Designing a minibinder against HypA

The starting design was a 94-residue minibinder for HypA, a hydrogenase maturation factor from a Thermoprotei archaeon. The structures and every gain, loss or tie described here were computed, not measured.

Target sequence: MHEWALAEAIIRCVEDATGGKGGVEEVYIVVGELQSIDLEVLRWALGELSRGTRLEQATFKFEVERAEFACRNCGKRWSLSDASLGEEEREAVHFVPELVHSFVKCPACGSPDFEVVKGRGVWVKYIRLREG

Starting binder: QIFRNRIAQEFVFEILRDRFPDEFDEIIRRVFKILASAKERGDLEDVLRAMVRDNPDFPEFLADALREHFPDDPDLRDIADEFEDAIDEYERAQ

This is the structural model for those sequences.
């Protein structure tokens, strides 16, 4: 399950970033819109994987970063809502967001040569340590 | 305390392969079908170039996974060759 694998990766990221020491109060996670992550499932997986660890009492917070594209040919900027993706295409992009380049073209000039300016990937924005 | 640590896509996929190998296999087969379709349309080179520009580290993992699942497929060999060309082009532009 992709959300479980992502949750395990997040836990390892937090452990590495904190040196495996101290209490963790809060982990703030940014999820790109293209990832199409089920946040309820991700939250559940993080809860299960943190059980019995120093992260057990941590609060996991999420923000979704909207996708934005910029055409390298004509300069047009557009959003995911301006792109029409079917269910199978969304599922493929969920696992491999770079595949958006196979399904989407610039709405102004038809060029496949565009940048994903934001909305791809997952990262830990901050970790708040428990200090007292 | 502010940290900014992006989660590596290839790391997530390594965990997925270890924990859910059947799901991993299905994803890889779907990726191959999509890229094979792009090849049929004549779009593969443009698609791969864009993929490498977005995430230069993941294409190498993906190409290796595709080769592992379809070792004797001539269409995959062509796709893998085009991946390497796109990676080489990206590296030369740096």
């Amino acid at each position: 399950m992709h959300e479980w694998a992502l949750a395990e990766a997040i836990i390892r990221c937090v452990e590495d970033a904190t040196g495996g020491k101290g209490g963790v109060e809060e982990v703030y996670i940014v999820v790109g819109e293209l990832q199409s992550i089920d946040l309820e499932v991700l939250r559940w997986a993080l809860g299960e994987l943190s059980r019995g660890t120093r992260l057990e009492q941590a609060t996991f917070k999420f923000e979704v970063e909207r996708a934005e594209f910029a055409c390298r040919n004509c300069g047009k900027r557009w959003s995911l809502s301006d792109a029409s993706l079917g269910e199978e295409e969304r599922e493929a992009v969920h696992f491999v967001p770079e595949l958006v380049h196979s399904f989407v073209k610039c709405p102004a000039c038809g060029s496949p040569d565009f940048e994903v300016v934001k909305g791809r990937g997952v990262w830990v924005k901050y970790i708040r340590l428990r200090e007292g | 305390q502010i940290f900014r640590n992006r989660i590596a896509q290839e790391f997530v996929f390594e965990i997925l392969r270890d924990r859910f190998p059947d799901e991993f296999d299905e994803i890889i087969r779907r990726v191959f079908k999509i890229l094979a379709s792009a090849k049929e349309r004549g779009d593969l080179e443009d698609v791969l170039r864009a993929m490498v520009r977005d995430n230069p580290d993941f294409p190498e993992f993906l190409a290796d996974a595709l080769r592992e699942h379809f070792p004797d497929d001539p269409d995959l060999r062509d796709i893998a060759d085009e991946f390497e060309d796109a990676i080489d082009e990206y590296e030369r532009a740096q």

A short binder strand paired with the target's backbone at V122 and V124, with binder I7 tucked against target A9, I10, C13 and V122. The binder's first helix lay along the target's N-terminal helix, and its second covered target F95, L99 and F103. Its third ran past target H101 and S102, towards the charged K105, R72 and D113. Each mutant below changed the binder and was compared with the working design, the best one up to that point.

1. R6A, L16A, I34D and D54M together likely made the binder much looser than the starting design. Binder A6 lost arginine's hydrogen bond to the target R120 backbone, and A16 hardly reached target A5. D34 put a charge against target F103 and let go of L99. M54 packed broadly but could not keep aspartate's hydrogen bond to target H101.

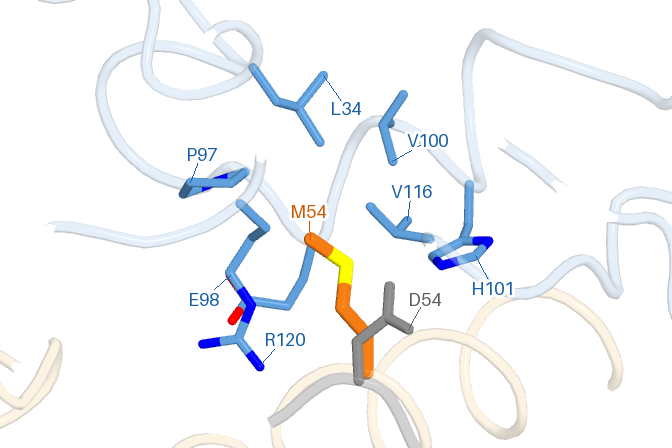
D54M beside target E98, H101, V116 and R120, with the old side chain gray, the new one orange and the target blue. Dashes in these pictures mark polar contacts in a single prediction; the discussion ignores those that don't recur across predictions.

2. The binder with L16D, E23Y, R53H and F58Y was predicted to fall far short of the working design. Binder D16 left target A5, plausibly because a carboxylate is a poor partner for a methyl group. Y23 packed against target H2 and F95 but lost the hydrogen bond to the M1 backbone. H53 gave up the salt bridge to target D113, while Y58 stayed on V96.

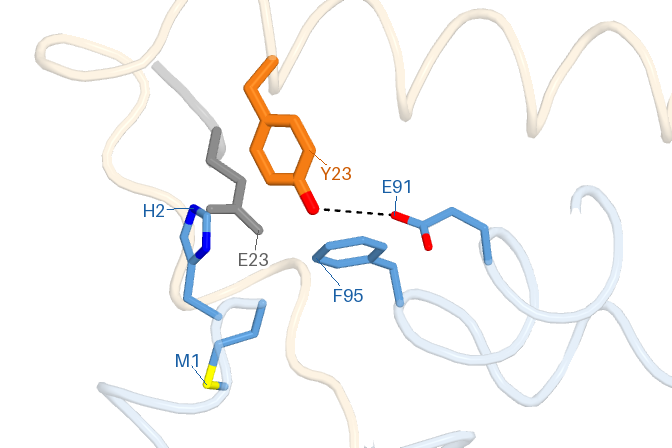
E23Y with target M1, H2, E91 and F95.

3. Introduced together, R4Y, I7M, L35P and V47F were a large predicted setback for binding. No reliable pose emerged, so there were no new contacts to read. Proline at binder position 35 may have disrupted the second helix, and phenylalanine may have been too bulky where V47 had met target H101 and S102.

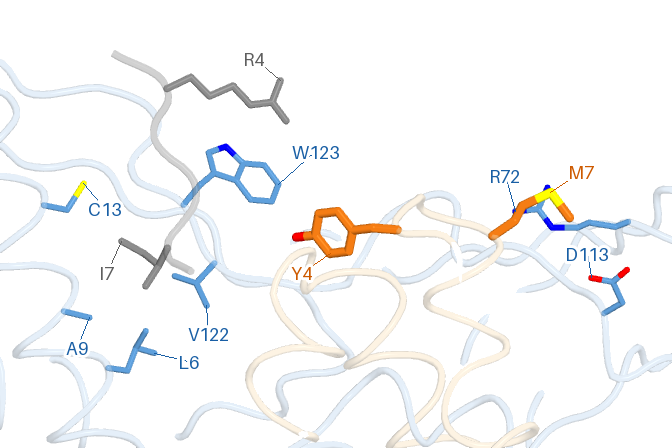
I7M and R4Y laid onto the earlier design's pose, near target A9, C13, V122 and W123.

4. E26H, I34T, D43E and A50N likely made the binder tighter, and this mutant became the working design. Binder N50 kept alanine's packing on target H101 and added hydrogen bonds to R72 and D113, a good use of an amide that can both donate and accept. T34 preserved contact with target L99 and F103, E43 kept the salt bridge to K105, and H26 grazed E91. N50 was an appealing explanation, though it was not tested alone.

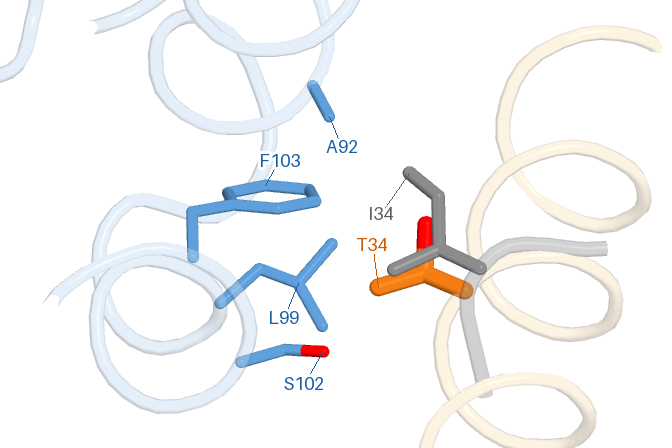
I34T with target A92, L99, S102 and F103.

5. The binder with I7F, R19N, F20V and V47Q was predicted to do far worse than the working design. It could not be placed on the target with confidence. A ring may not have fitted the space binder I7 filled beside target A9 and V122. This was also another loss of pose in a mutant lacking V47, though neither suspect was isolated.

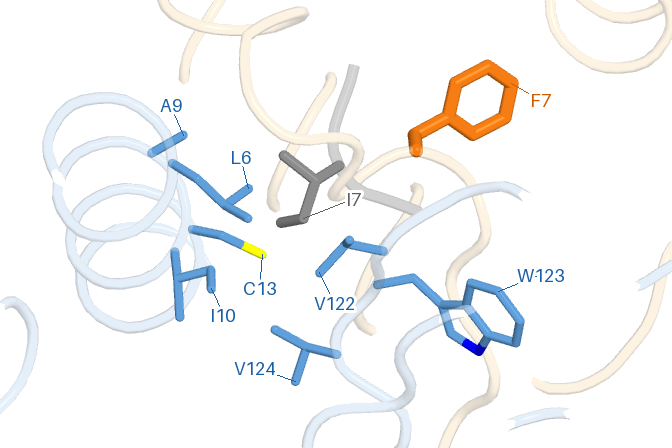
I7F with target A9, I10, C13 and V122.

6. In this binder, V12P, R41M, E43Q and D46E amounted to a large predicted setback. Binder P12, a likely helix breaker, lost valine's snug packing on target A5 and L6. M41 gave up the hydrogen bonds to target S102, and uncharged Q43 lost the salt bridge to K105. E46 reached target P112 but brought its negative charge close to D113.

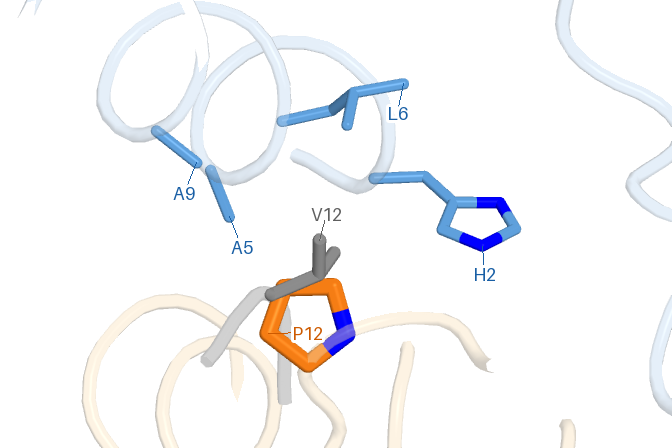
V12P with target H2, A5, L6 and A9.

7. F3H, N5Q, V31W and N50S likely loosened binding considerably. The shorter binder S50 still touched target H101 but no longer hydrogen bonded to R72 and D113, and H3 lost phenylalanine's packing on target Y126. Q5 kept the strand pairing, which depends on the backbone. W31 settled against target V96, evidently without making up for the rest.

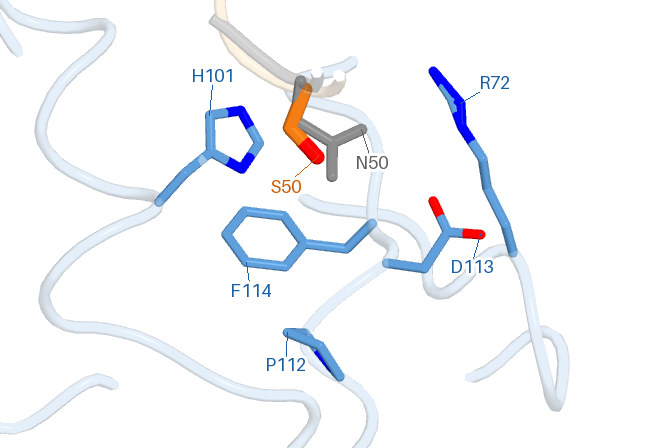
N50S with target R72, H101, P112 and D113.

8. The binder with K33R, E43L, N55Y and F58W was predicted to underperform the working design. Binder L43 could not form a salt bridge to target K105, and R33 found no stable partner. Y55 stayed against target E98 and R120 but lost asparagine's hydrogen bond to E98. W58 made its own bond to E98, while elsewhere binder D54 lost the one to target H101.

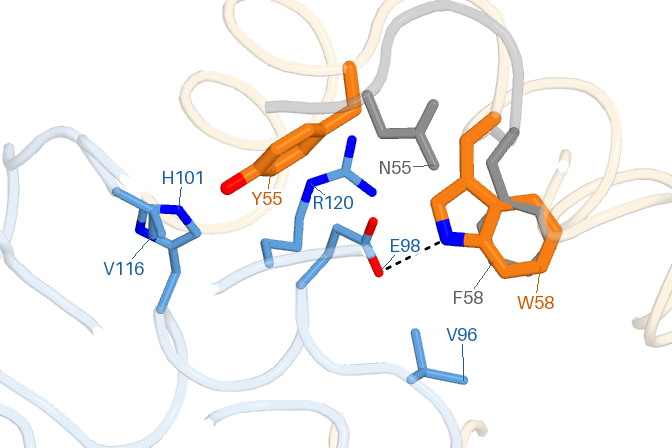
N55Y and F58W with target V96, E98, H101 and R120.

9. Taken together, I7V, F20V, L35E and E43L were a major setback for predicted binding. With no dependable pose, the cause remained uncertain. The changes shrank the binder side chains that had met target I10 and W4 and removed the charge facing K105. They also put a carboxylate where binder L35 had packed on target L99, which may have been especially costly.

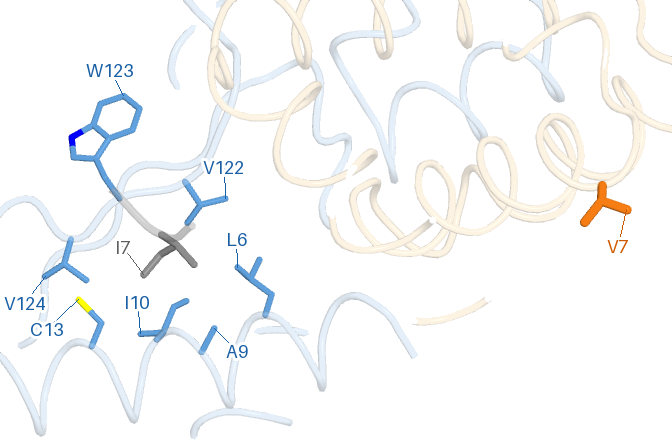
I7V laid onto the earlier design's pose, near target A9, I10, C13 and V122.

10. I2V, F3I, L16M and N55L likely made the binder much looser. Binder L55 lost the hydrogen bond to target E98, and M16 moved from target M1 and A5 to H2. I3 left target Y126 but gained packing on V124 and I127 and a backbone bond to K125, while V2 remained peripheral. With gains as well as losses, the contacts did not fully explain so large a drop.

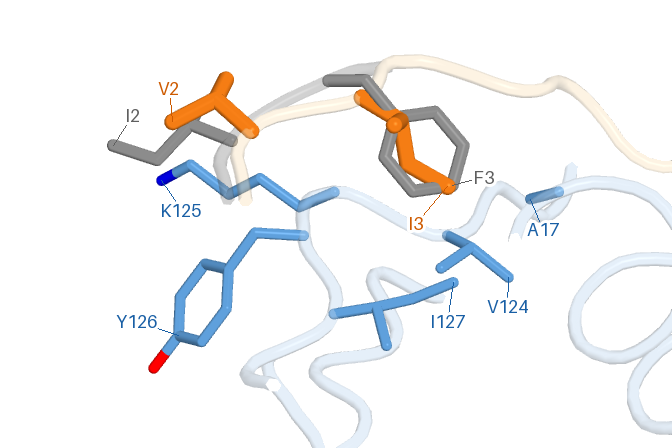
F3I and I2V with target V124, K125, Y126 and I127.

11. The binder with F11E, R19E, R30L and D46V was predicted to outbind the working design, and it took over that role. Binder E11 replaced ring packing with a salt bridge to target R12. L30 traded arginine's polar bonds for packing along target E88, E91 and A92, and binder K33 now paired with E88. V46 packed on target P112 and D113, removing a negative charge from that acidic neighborhood. The set won even though binder E19 turned a salt bridge with target E8 into a likely repulsion.

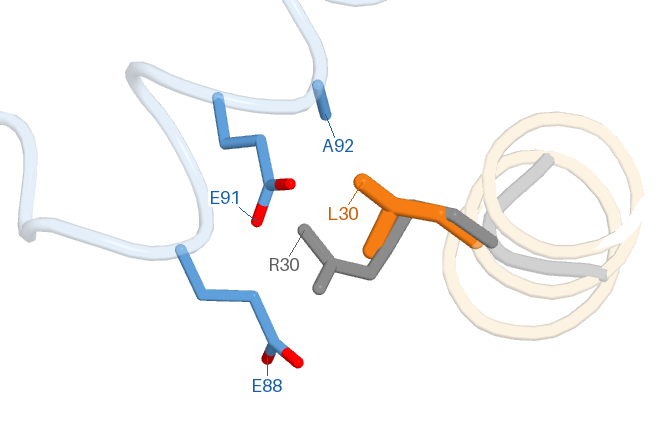
R30L with target E88, E91 and A92.

12. Introduced into this new working design, F20I, I27V, L30F and N50S were a predicted setback. Binder S50 again dropped the hydrogen bonds to target R72 and D113, strengthening the case for asparagine's longer reach. I20 lost contact with target W4 and F30 with A92, whereas V27 still packed on F95.

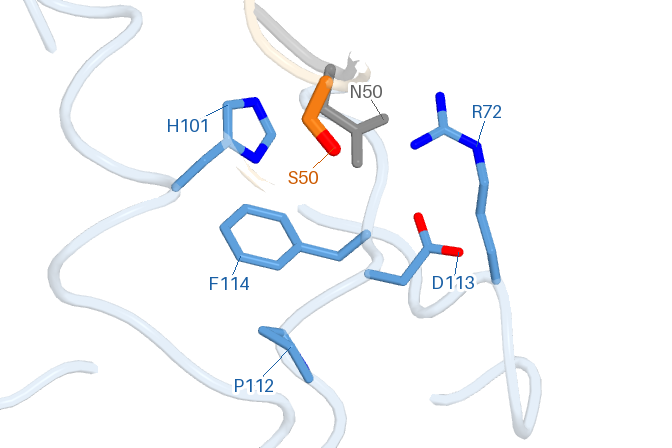
N50S with target R72, H101, D113 and F114.

13. Q1F, L30Y, T34H and R53V likely left the binder far looser. Binder V53 lost the salt bridge to target D113. Y30 hydrogen bonded to target E91 but left A92, and H34 gained E88 and S102 but left L99, so rings may have suited these neighboring positions poorly. F1 kept its backbone bond to target I127 and added packing on L129.

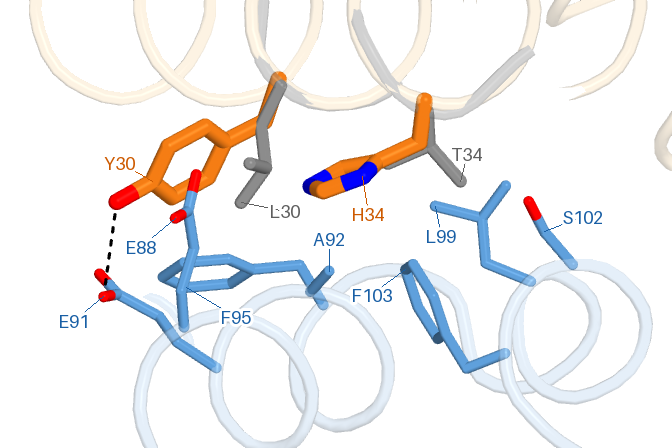
L30Y and T34H with target E88, E91, A92, L99 and F103.

14. The binder with I7V, E23Q, I27V and R53F was predicted to roughly match the working design, which stayed in place. Binder V7 lost target I10 and C13 but held A9 and the backbone pairing with V122, so valine need not destroy the pose. Q23 hydrogen bonded to the target M1 and H2 backbone, and V27 kept F95. F53 traded the target D113 salt bridge for packing on R72 and E115, suggesting that this bridge was replaceable.

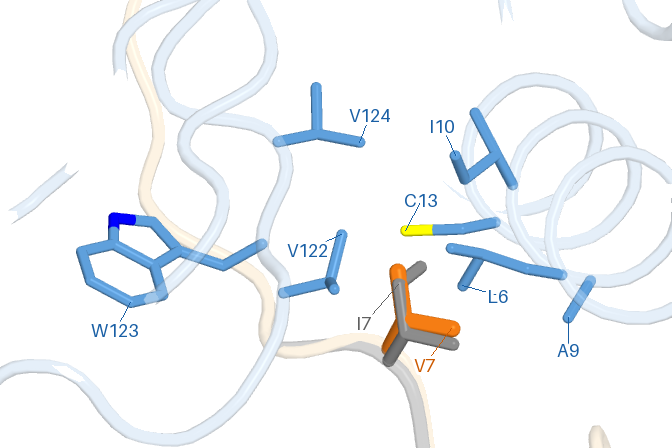
I7V with target A9, I10, C13 and V122.

15. As a group, F3H, I27W, T34S and R41T set predicted binding back. Binder T41, much shorter than arginine, lost the hydrogen bonds to target S102 and its backbone. H3 again let go of target Y126, and binder Q1 lost its backbone bond to I127. S34 retained target L99 and F103, and W27 covered E91 as well as F95, so the lost contacts at 3 and 41 seemed likelier causes.

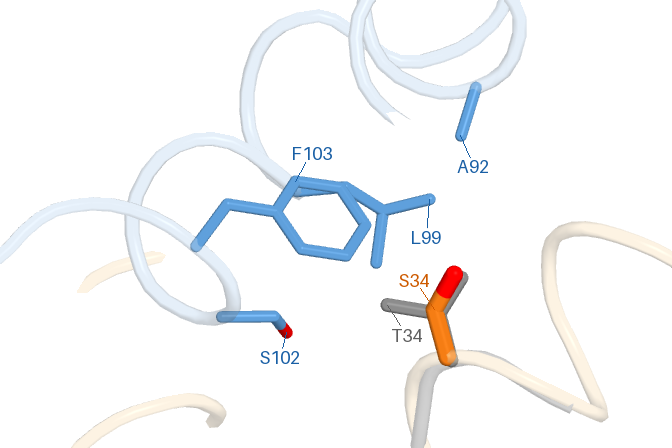
T34S with target A92, L99, S102 and F103.

16. R6V, E19Q, V46K and N55Y likely weakened binding sharply. Binder V6 stayed on target W123 but lost the hydrogen bond to the R120 backbone. Y55 lost the bond to target E98, K46 only brushed P112, and the unchanged binder N50 lost its bond to R72. Q19 replaced the repulsion from target E8 with a hydrogen bond, but any benefit was outweighed.

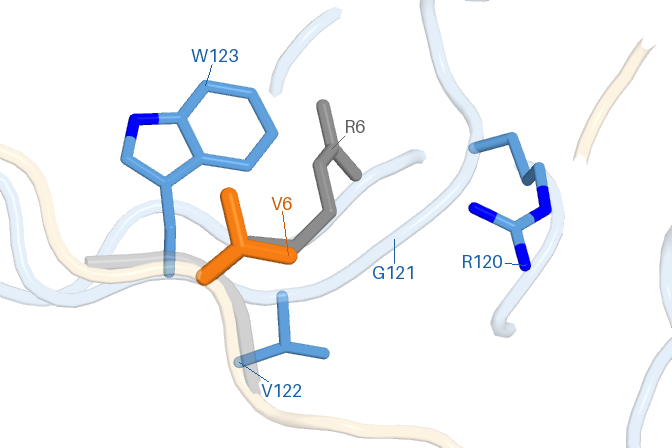
R6V with target R120, G121, V122 and W123.

17. The binder with Q9E, F20D, E43D and P56V was expected to bind about as well as the working design, and was not kept. Binder E9 exchanged hydrogen bonds to target F95 and E98 for a salt bridge to R120, at the price of a like charge near E98. D20 swapped packing on target M1 and W4 for a hydrogen bond to the M1 backbone. D43 kept the bridge to target K105, and position 56 stayed off the interface.

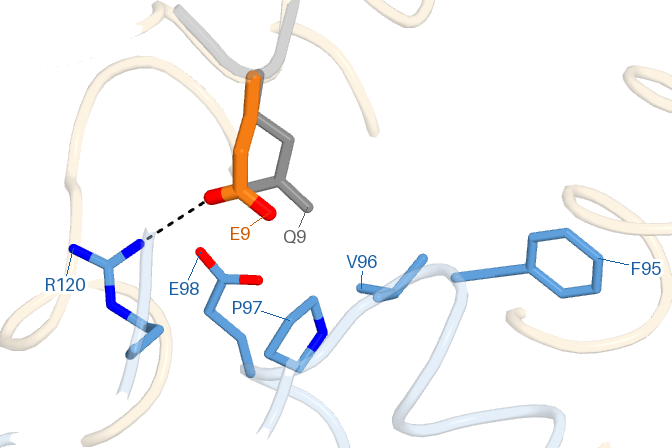
Q9E with target F95, E98 and R120.

18. Introduced together, F20D, E23L, I27M and F61Y were neutral for predicted binding, leaving the working design unchanged. Binder D20 again bonded to the target M1 backbone, perhaps compensating for the missing ring. L23 lost glutamate's hydrogen bond to that backbone but still packed on target M1 and F95. M27 maintained nonpolar contact with F95, and Y61 made no lasting target contact.

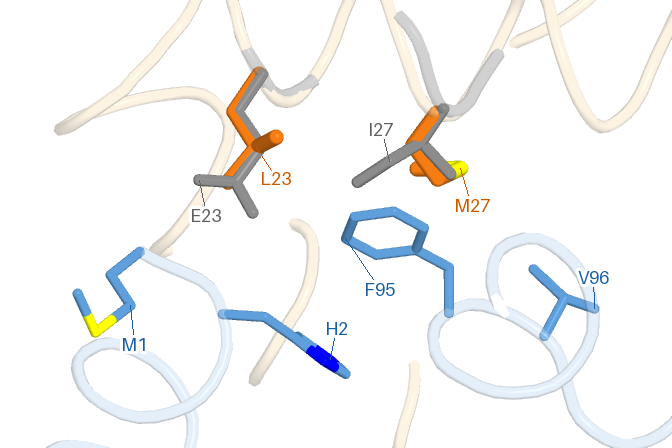
E23L and I27M with target M1, H2, F95 and V96.

The best design overall was mutant 11, which carried E26H, I34T, D43E and A50N along with F11E, R19E, R30L and D46V. It had a confidently modelled interface and was predicted to bind better than the start.

Final binder: QIFRNRIAQEEVFEILRDEFPDEFDHIIRLVFKTLASAKERGELEVVLRNMVRDNPDFPEFLADALREHFPDDPDLRDIADEFEDAIDEYERAQ

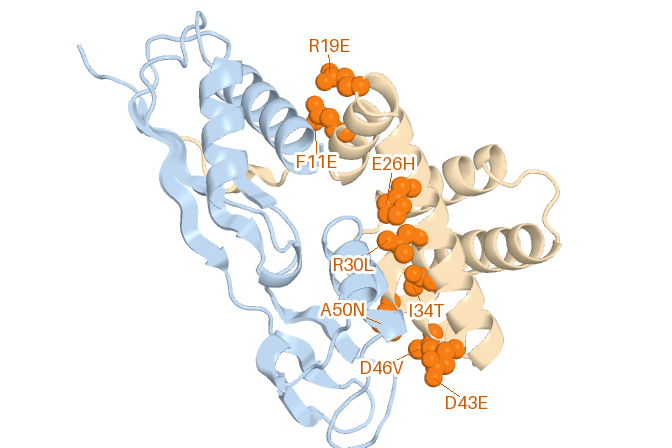
The whole final complex, with the target pale blue, the binder pale orange and side chains that differ from the start as orange spheres.

Because changes came in groups, what HypA wants has to be inferred from patterns. The predictions favored a binder strand paired with target V122 and V124, with isoleucine or valine at binder position 7. Compact nonpolar side chains carried much of the remaining interface: binder V12 and L16 on target A5, L30 on A92, L35 on L99, V46 on P112 and V47 on H101 and S102. Binder F3 was best left on target Y126, while T34 sufficed against L99 and F103.

Among polar contacts, the predictions favored binder R6 bonding to the target R120 backbone, E11 facing R12, R41 reaching S102 and an acid at 43 facing K105. They also favored binder N50 spanning target R72 and D113, D54 bonding to H101 and N55 to E98. Binder positions 9, 20, 23, 27 and 53 accepted some substitutions that kept or replaced a contact.

The predictions argued against prolines in the binder's interface helices, acids at 16, 34 or 35, larger side chains at 7 or 47, rings at 30 or 34, and replacements that gave up the hydrogen bonds at 6, 41, 50 or 55.